# Fitting a nanobody to a nucleotidyltransferase surface

The nanobody covers a largely helical surface, with an adjoining loop, on a polymerase beta nucleotidyltransferase domain-containing protein from Chloroflexota.

Target: MKTALHLTPAELEVYRRAALVPVKRARSEIRARRLRAWRAARKAAKILKTEFGAKRVAVFGSLIHPALFHEKSDIDLAVWGLDGRTYFKAVSVLLDIDPVISVDLVAMEDARPALRKRIADCGM

Starting nanobody: QVQLQESGGGLVQAGGSLRLSCAASGRTISGYSVGWYRQAPGKERELVATIGSSGHTAYADSVRGRFTIARDNAKNTVYLQMNSLNPEDTAVYYCNALLYDEETPEHYEYWGQGTQVTVSS

Predicted complex (target, then binder):
């Protein structure tokens, strides 16, 4: 057992600064992840529209709510105008949109009414 | 050219487990998205699970939490671990490999011949 209760003010300040660095770094990494996620979402929307014939694409979920976006957050996309087989291909292609951040793709023709309303009210 | 061969299907009692394998030959599939689809008699083929080249996965809601997809690029093989099977999982299971090239409108898609999974009650 070690008791070391005699620290100078300078030594205490070193501990305070060291304790704060991990929190500040984590916030910076979350902001960088959110920017990366937006770039990937725009790329995914372009692929959906130009290669798969989607009529409309919208982002929803934590990506449009910064306070809810965290270090493990992924991209939620809603898509209109894909049939079932085309939708499955799109899911498979979008798995590799980014090596770290994944996409959850919702076909709006199959979404429950509550989810459709939530996306319509809050989606971009 | 890629050839896909499924194996590991069979008859199993409800609650049991099976592990399907999709072995690829002719070309490495490490850059492909590889998925498992299934088709029951009289129904349309549906996606069960898929895994991207980066290791990201997606699952049908009906199998989430029970099935796990994994890839072993050194063996050029993709696996589907199926746990807690029920009779509704009875189908022919097909492996699919898909390569999308963003710089061209072309993509490559290959299908296996299928392996039967039958779950008895």
């Amino acid at each position: 057992m070690k008791t070391a209760l005699h620290l100078t003010p300078a030594e205490l300040e070193v501990y305070r600064r060291a304790a704060l660095v991990p929190v500040k770094r984590a916030r910076s990494e979350i902001r960088a992840r959110r920017l990366r996620a937006w770039r990937a979402a725009r790329k995914a929307a372009k692929i959906l529209k130009t290669e798969f014939g989607a009529k409309r694409v919208a982002v929803f979920g934590s990506l449009i709510h910064p306070a809810l976006f965290h270090e493990k957050s992924d991209i939620d996309l809603a898509v209109w105008g894909l049939d079932g087989r085309t939708y499955f291909k799109a899911v498979s292609v979008l798995l590799d949109i980014d090596p770290v951040i994944s996409v959850d793709l919702v076909a709006m023709e199959d979404a429950r009414p509550a989810l459709r309303k939530r996306i319509a009210d809050c989606g971009m | 050219q890629v050839q896909l061969q499924e194996s590991g299907g069979g008859l199993v009692q409800a609650g049991g487990s099976l592990r399907l394998s999709c072995a690829a030959s002719g070309r490495t599939i490490s850059g492909y998205s590889v998925g498992w689809y299934r088709q029951a008699p009289g129904k349309e083929r549906e996606l069960v699970a898929t895994i991207g080249s980066s290791g990201h996965t997606a699952y049908a809601d009906s199998v989430r939490g029970r099935f796990t997809i994994a890839r072993d690029n050194a063996k050029n093989t993709v696996y589907l671990q199926m746990n807690s099977l029920n009779p509704e999982d009875t189908a022919v299971y097909y492996c699919n490999a898909l390569l999308y090239d963003e710089e061209t409108p072309e993509h490559y898609e290959y299908w296996g011949q299928g392996t039967q999974v039958t779950v008895s009650s």

All structures are predicted, and every outcome comes from comparing computed interfaces, with nothing measured. Numbering runs sequentially along each chain, without an antibody scheme.

Initially, the binder's framework covers target F88, CDR1 meets target S92, CDR2 follows the target from S92 to S102, and CDR3 reaches target I47, E51, K89 and V93. Each design is compared with the parent sequence, the best so far.

## E106->K and E109->D

In CDR3, E106 has no stable target contact, while E109 forms a salt bridge with target K89. What does changing both do?

Result: A predicted gain makes this the parent sequence. K106 has no stable partner, D109 only grazes K89, and binder S54 adds a hydrogen bond to target D96. Neither substitution can be credited alone.

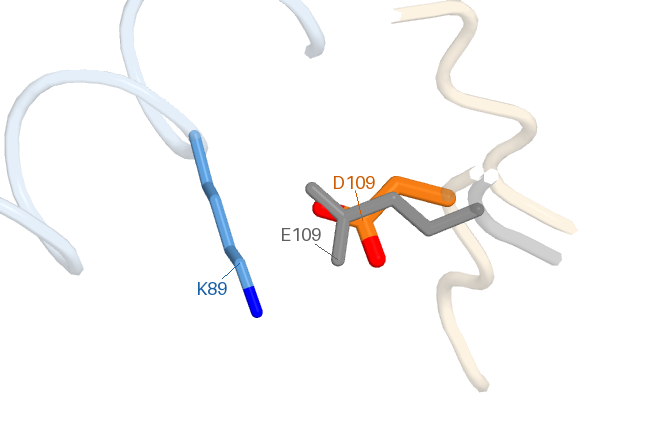
E109->D beside target K89, with the old side chain gray, the new orange and the target blue. In every panel, a dashed line is a polar contact in that particular model; the description keeps to bonds found in a majority of the models.

## S54->N

S54 in CDR2 hydrogen-bonds to target D96 through both backbone and side chain. How does asparagine compare?

Result: Predicted binding is about the same, so the parent sequence stays. N54 bonds to the backbone of target L95 and D98, while binder H56 trades its D98 bond for one to L95. The changes may offset each other.

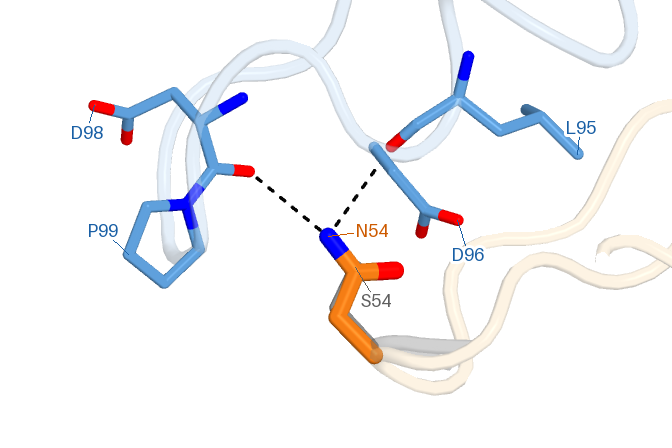
S54->N near target L95, D96, D98 and P99.

## H56->K

H56 in CDR2 rests against target L95, P99, V100 and S102 and hydrogen-bonds to the loop's backbone. What happens with lysine?

Result: Little change is predicted, and H56 remains. Lysine touches L95 and bonds to the backbone of target D98 and I101, suggesting that another hydrogen-bond donor can serve here.

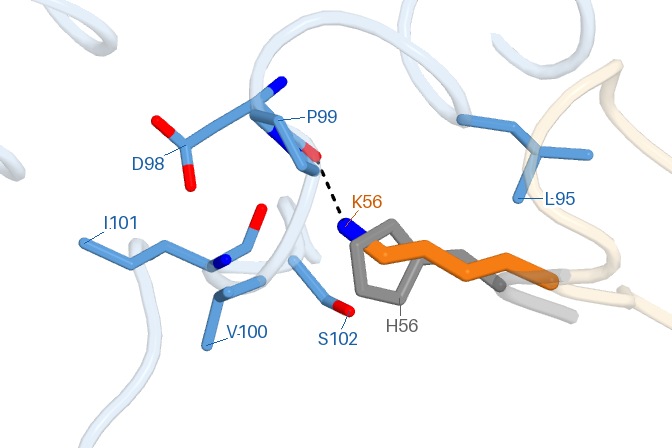
H56->K beside target L95 and D98 through S102.

## S33->T and K106->E

S33 in CDR1 hydrogen-bonds to target D96 and the S92 backbone, while binder K106 has no stable contact. How does this pair fare?

Result: The design is expected to be a much weaker binder and is dropped. T33 keeps S92 but loses D96, and binder T50 and Y100 also lose contacts. The added methyl may disturb a close fit, though its effect is not isolated.

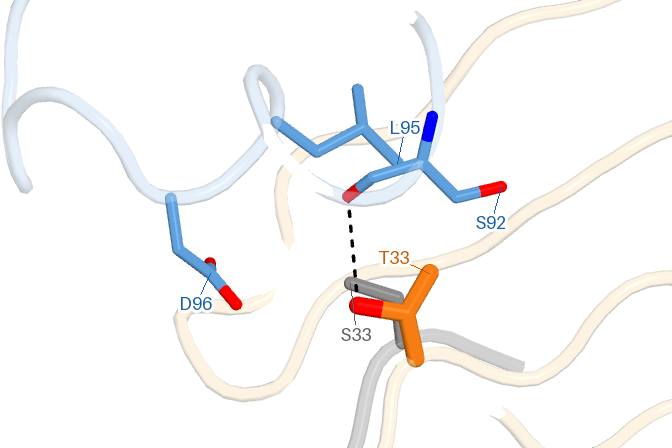
S33->T near target S92, L95 and D96.

## I51->V

I51 in CDR2 only brushes target L95. What does shortening it do?

Result: The prediction hardly moves, so I51 stays. Valine brushes L95 too, suggesting that the missing carbon contributes little.

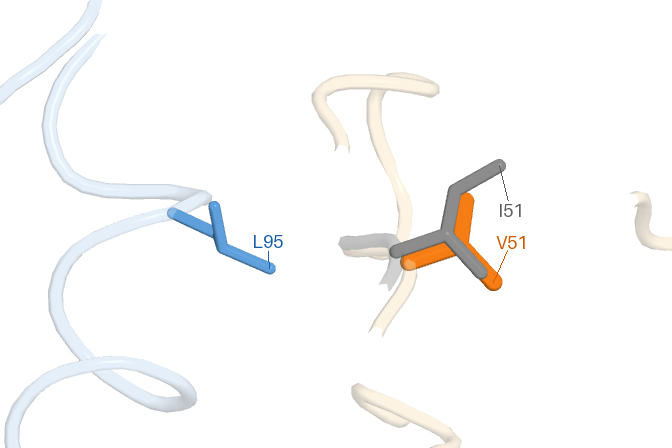
I51->V beside target L95.

## H56->I and Y100->W

Binder H56 bonds to the target loop, and Y100 in CDR3 lies against target I47 and V93. What follows from more hydrophobic side chains?

Result: A large predicted loss leaves the parent sequence in place. The binder cannot be positioned reliably. Isoleucine lacks histidine's side-chain hydrogen bonding and tryptophan adds bulk, so either could be responsible.

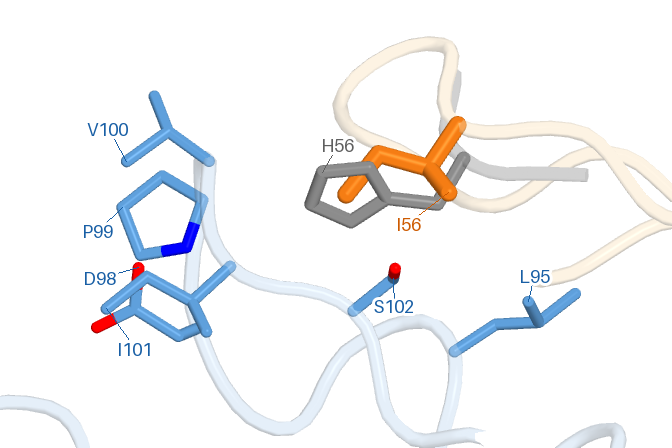
H56->I beside target L95 and D98 through S102.

## A58->I

A58 in CDR2 lightly contacts target V91 and L95. How does a larger side chain fare?

Result: Much weaker binding is expected, and alanine stays. I58 settles against L95, but binder H56 loses its L95 packing and T50 its bond to target S92. The extra bulk probably displaces these neighbors.

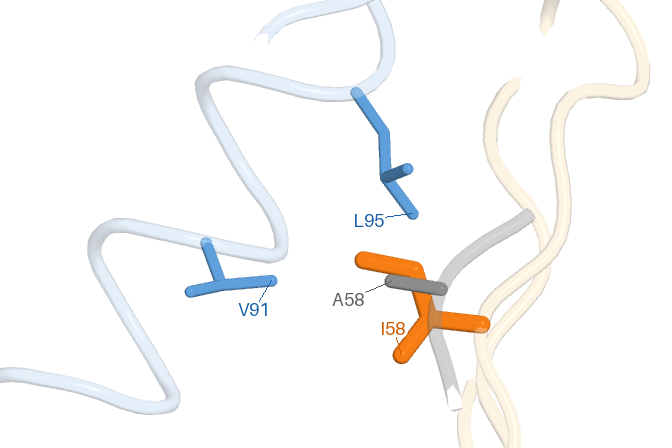
A58->I near target V91 and L95.

## Y100->F

Binder Y100 leans on target I47 and V93. What does removing its hydroxyl do?

Result: The predicted loss is large, and the substitution is discarded. No dependable binding arrangement emerges, so contacts cannot explain it, though a polar tip may matter here.

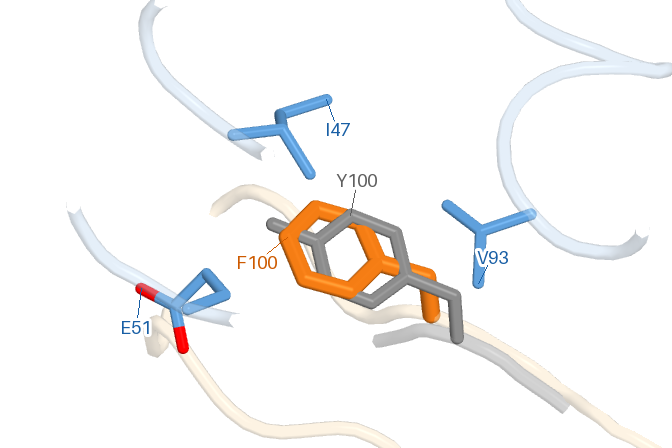
Y100->F near target I47, E51 and V93.

## I51->P and L98->F

Binder I51 grazes target L95, and L98 in CDR3 rests against target K89. What do proline and phenylalanine bring?

Result: This design is expected to be a far weaker binder and is set aside. Its placement is uncertain. Proline may distort the strand entering CDR2, or phenylalanine may crowd the target helix.

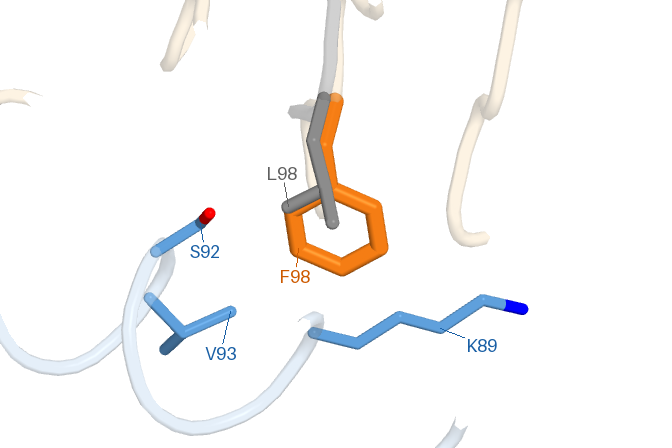
L98->F, overlaid on the earlier pose, near target K89, S92 and V93.

## Y100->E

Binder Y100 still contacts target I47 and V93. What happens when an acid replaces the ring?

Result: The design is expected to be a stronger binder and becomes the parent sequence. E100 has no stable contact, but binder T50 and L98 now nestle against target S92, and the H107 backbone bonds to target E51. Other contacts disappear, including binder E102's salt bridge to target K43. The benefit may come indirectly, from the interface resettling.

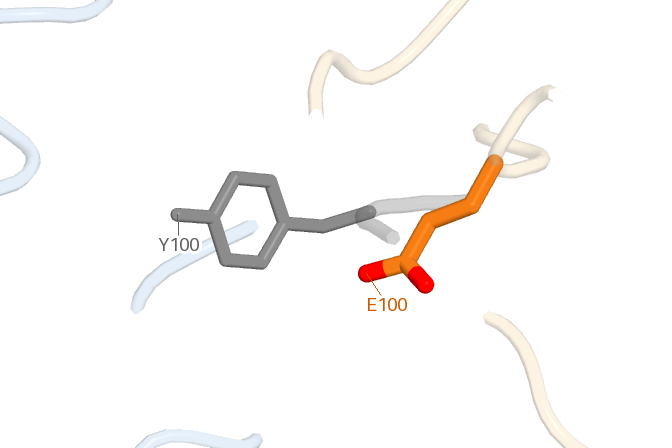
Y100->E, with the old binder overlaid on the new pose and no target residue close enough to draw.

## E100->R and D109->E

Binder E100 lacks a stable partner, while D109 now forms a salt bridge with target K89. What comes of reversing one charge and lengthening the other side chain?

Result: Both substitutions are carried forward with a predicted gain. R100 lies along target I47 and V93 and forms a salt bridge with E51, despite the nearby positive K43. Binder E109 only skims K89, and E102 regains its bridge to K43. Arginine's long stem and charged tip plausibly suit this mixed patch, but its contribution is not isolated.

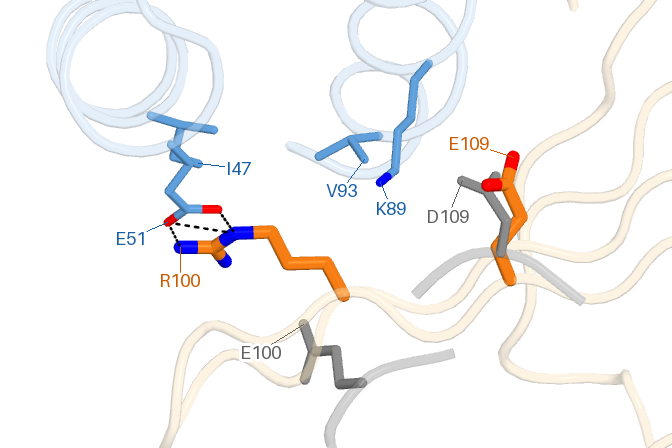
E100->R and D109->E near target I47, E51, K89 and V93.

## G52->P

G52 in CDR2 makes glancing contact with target L95 and D96. What is the effect of proline?

Result: Glycine stays, as the predicted loss is large. No reliable pose is found, perhaps because proline restricts the backbone or needs too much room.

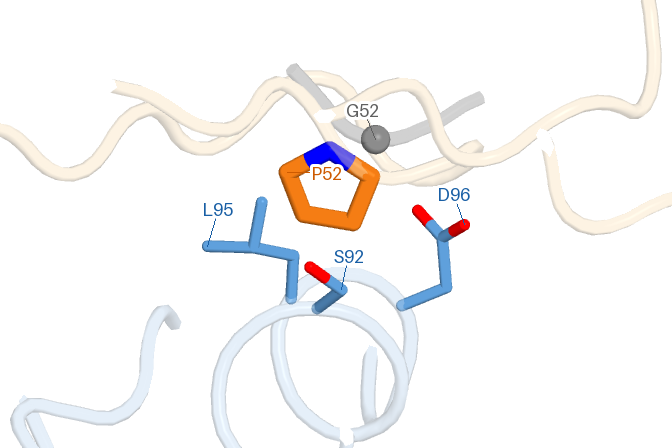
G52->P, overlaid on the earlier pose, near target S92, L95 and D96.

## S54->T and P105->Q

Binder S54 touches target P99 and bonds to D96 through its backbone, while P105 in CDR3 grazes target E51. How do these substitutions compare?

Result: Predicted binding is essentially unchanged, and neither is kept. T54 retains P99 but loses the D96 bond, while Q105 sits closer against E51, possibly an even trade.

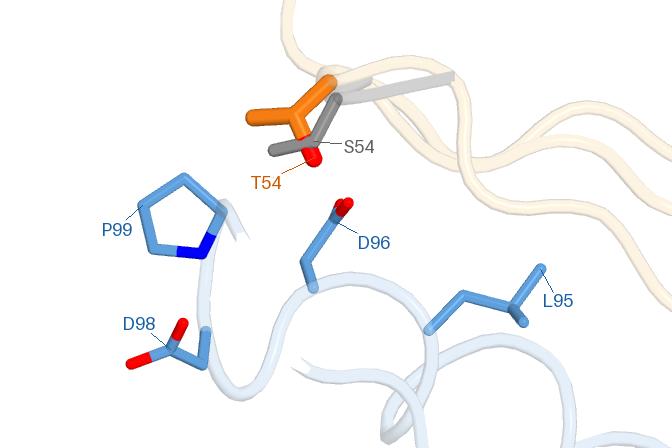
S54->T near target L95, D96, D98 and P99.

## T50->Q and S53->H

In CDR2, T50 hydrogen-bonds to target S92 and touches L95, while S53 bonds to target D96. What do larger polar residues do?

Result: A large predicted loss rules the pair out. Q50 keeps both partners, and H53 keeps its backbone bond to D96 but lacks serine's side-chain bond. Binder S33 also loses its D96 bond, suggesting that disruption around this aspartate is costly.

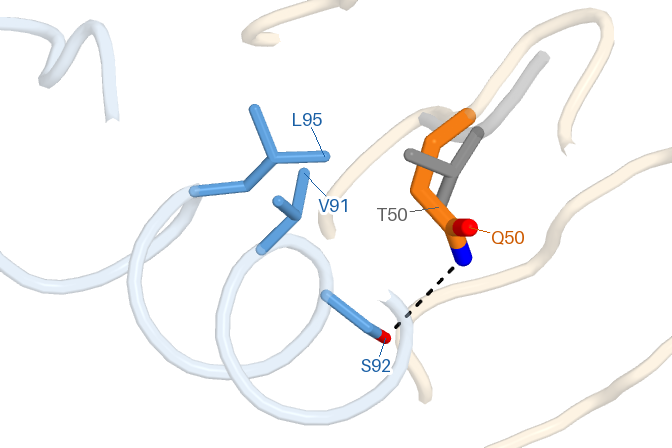
T50->Q near target V91, S92 and L95.

## L98->Y and H107->K

In CDR3, L98 contacts target K89 and V93, while H107 bonds to target E51 and lies against F52 and K89. What does replacing both do?

Result: The design is expected to be a much weaker binder, so the parent sequence stands. Y98 keeps leucine's partners, but K107 merely grazes E51 and the binder shifts. Lost histidine contacts or added tyrosine bulk could explain it.

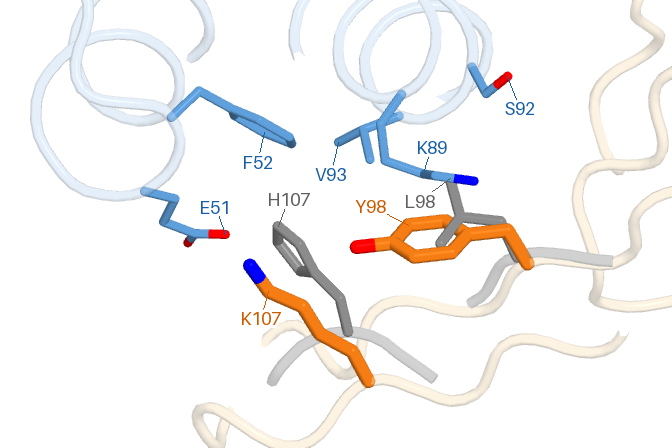
L98->Y and H107->K near target E51, F52, K89, S92 and V93.

## G52->D

Binder G52 lies just within reach of target L95 and D96. How does aspartate fare?

Result: It brings a large predicted loss and is not kept. The binder has no trustworthy placement. As with proline, space or backbone geometry may be limiting, and repulsion from D96 could add to the cost.

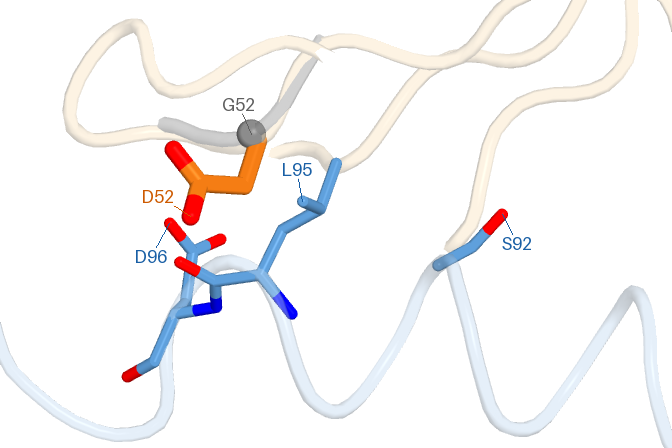
G52->D, overlaid on the earlier pose, near target S92, L95 and D96.

## What this target wants from a binder

The best design comes from E100->R with D109->E. It differs from the start only by Y100->R and E106->K, has a confidently modelled interface, and is expected to be a far stronger binder.

Final nanobody: QVQLQESGGGLVQAGGSLRLSCAASGRTISGYSVGWYRQAPGKERELVATIGSSGHTAYADSVRGRFTIARDNAKNTVYLQMNSLNPEDTAVYYCNALLRDEETPKHYEYWGQGTQVTVSS

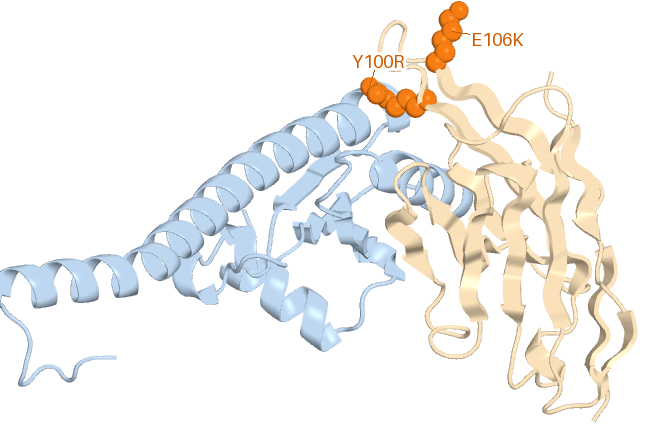
The final complex, with the target pale blue, the binder pale orange and side chains that differ from the start as orange spheres.

The predictions favor small hydroxyl-bearing binder residues, S33, T50 and S53, around target S92 and D96, and a donor such as histidine or lysine at 56 for the loop backbone. Position 54 tolerates serine, asparagine or threonine. Framework Y37, E46 and L47 cover target F88, though no substitution tests them.

In CDR3, they favor R100 spanning target I47, V93 and E51, with E102 facing target K43, L98 against K89 and V93, and H107 against E51 and F52.

They disfavor phenylalanine at binder position 100, isoleucine at 58, and proline or aspartate in place of G52. Larger residues at 33, 50, 53 and 98 also accompany predicted losses, although that evidence comes only from paired substitutions.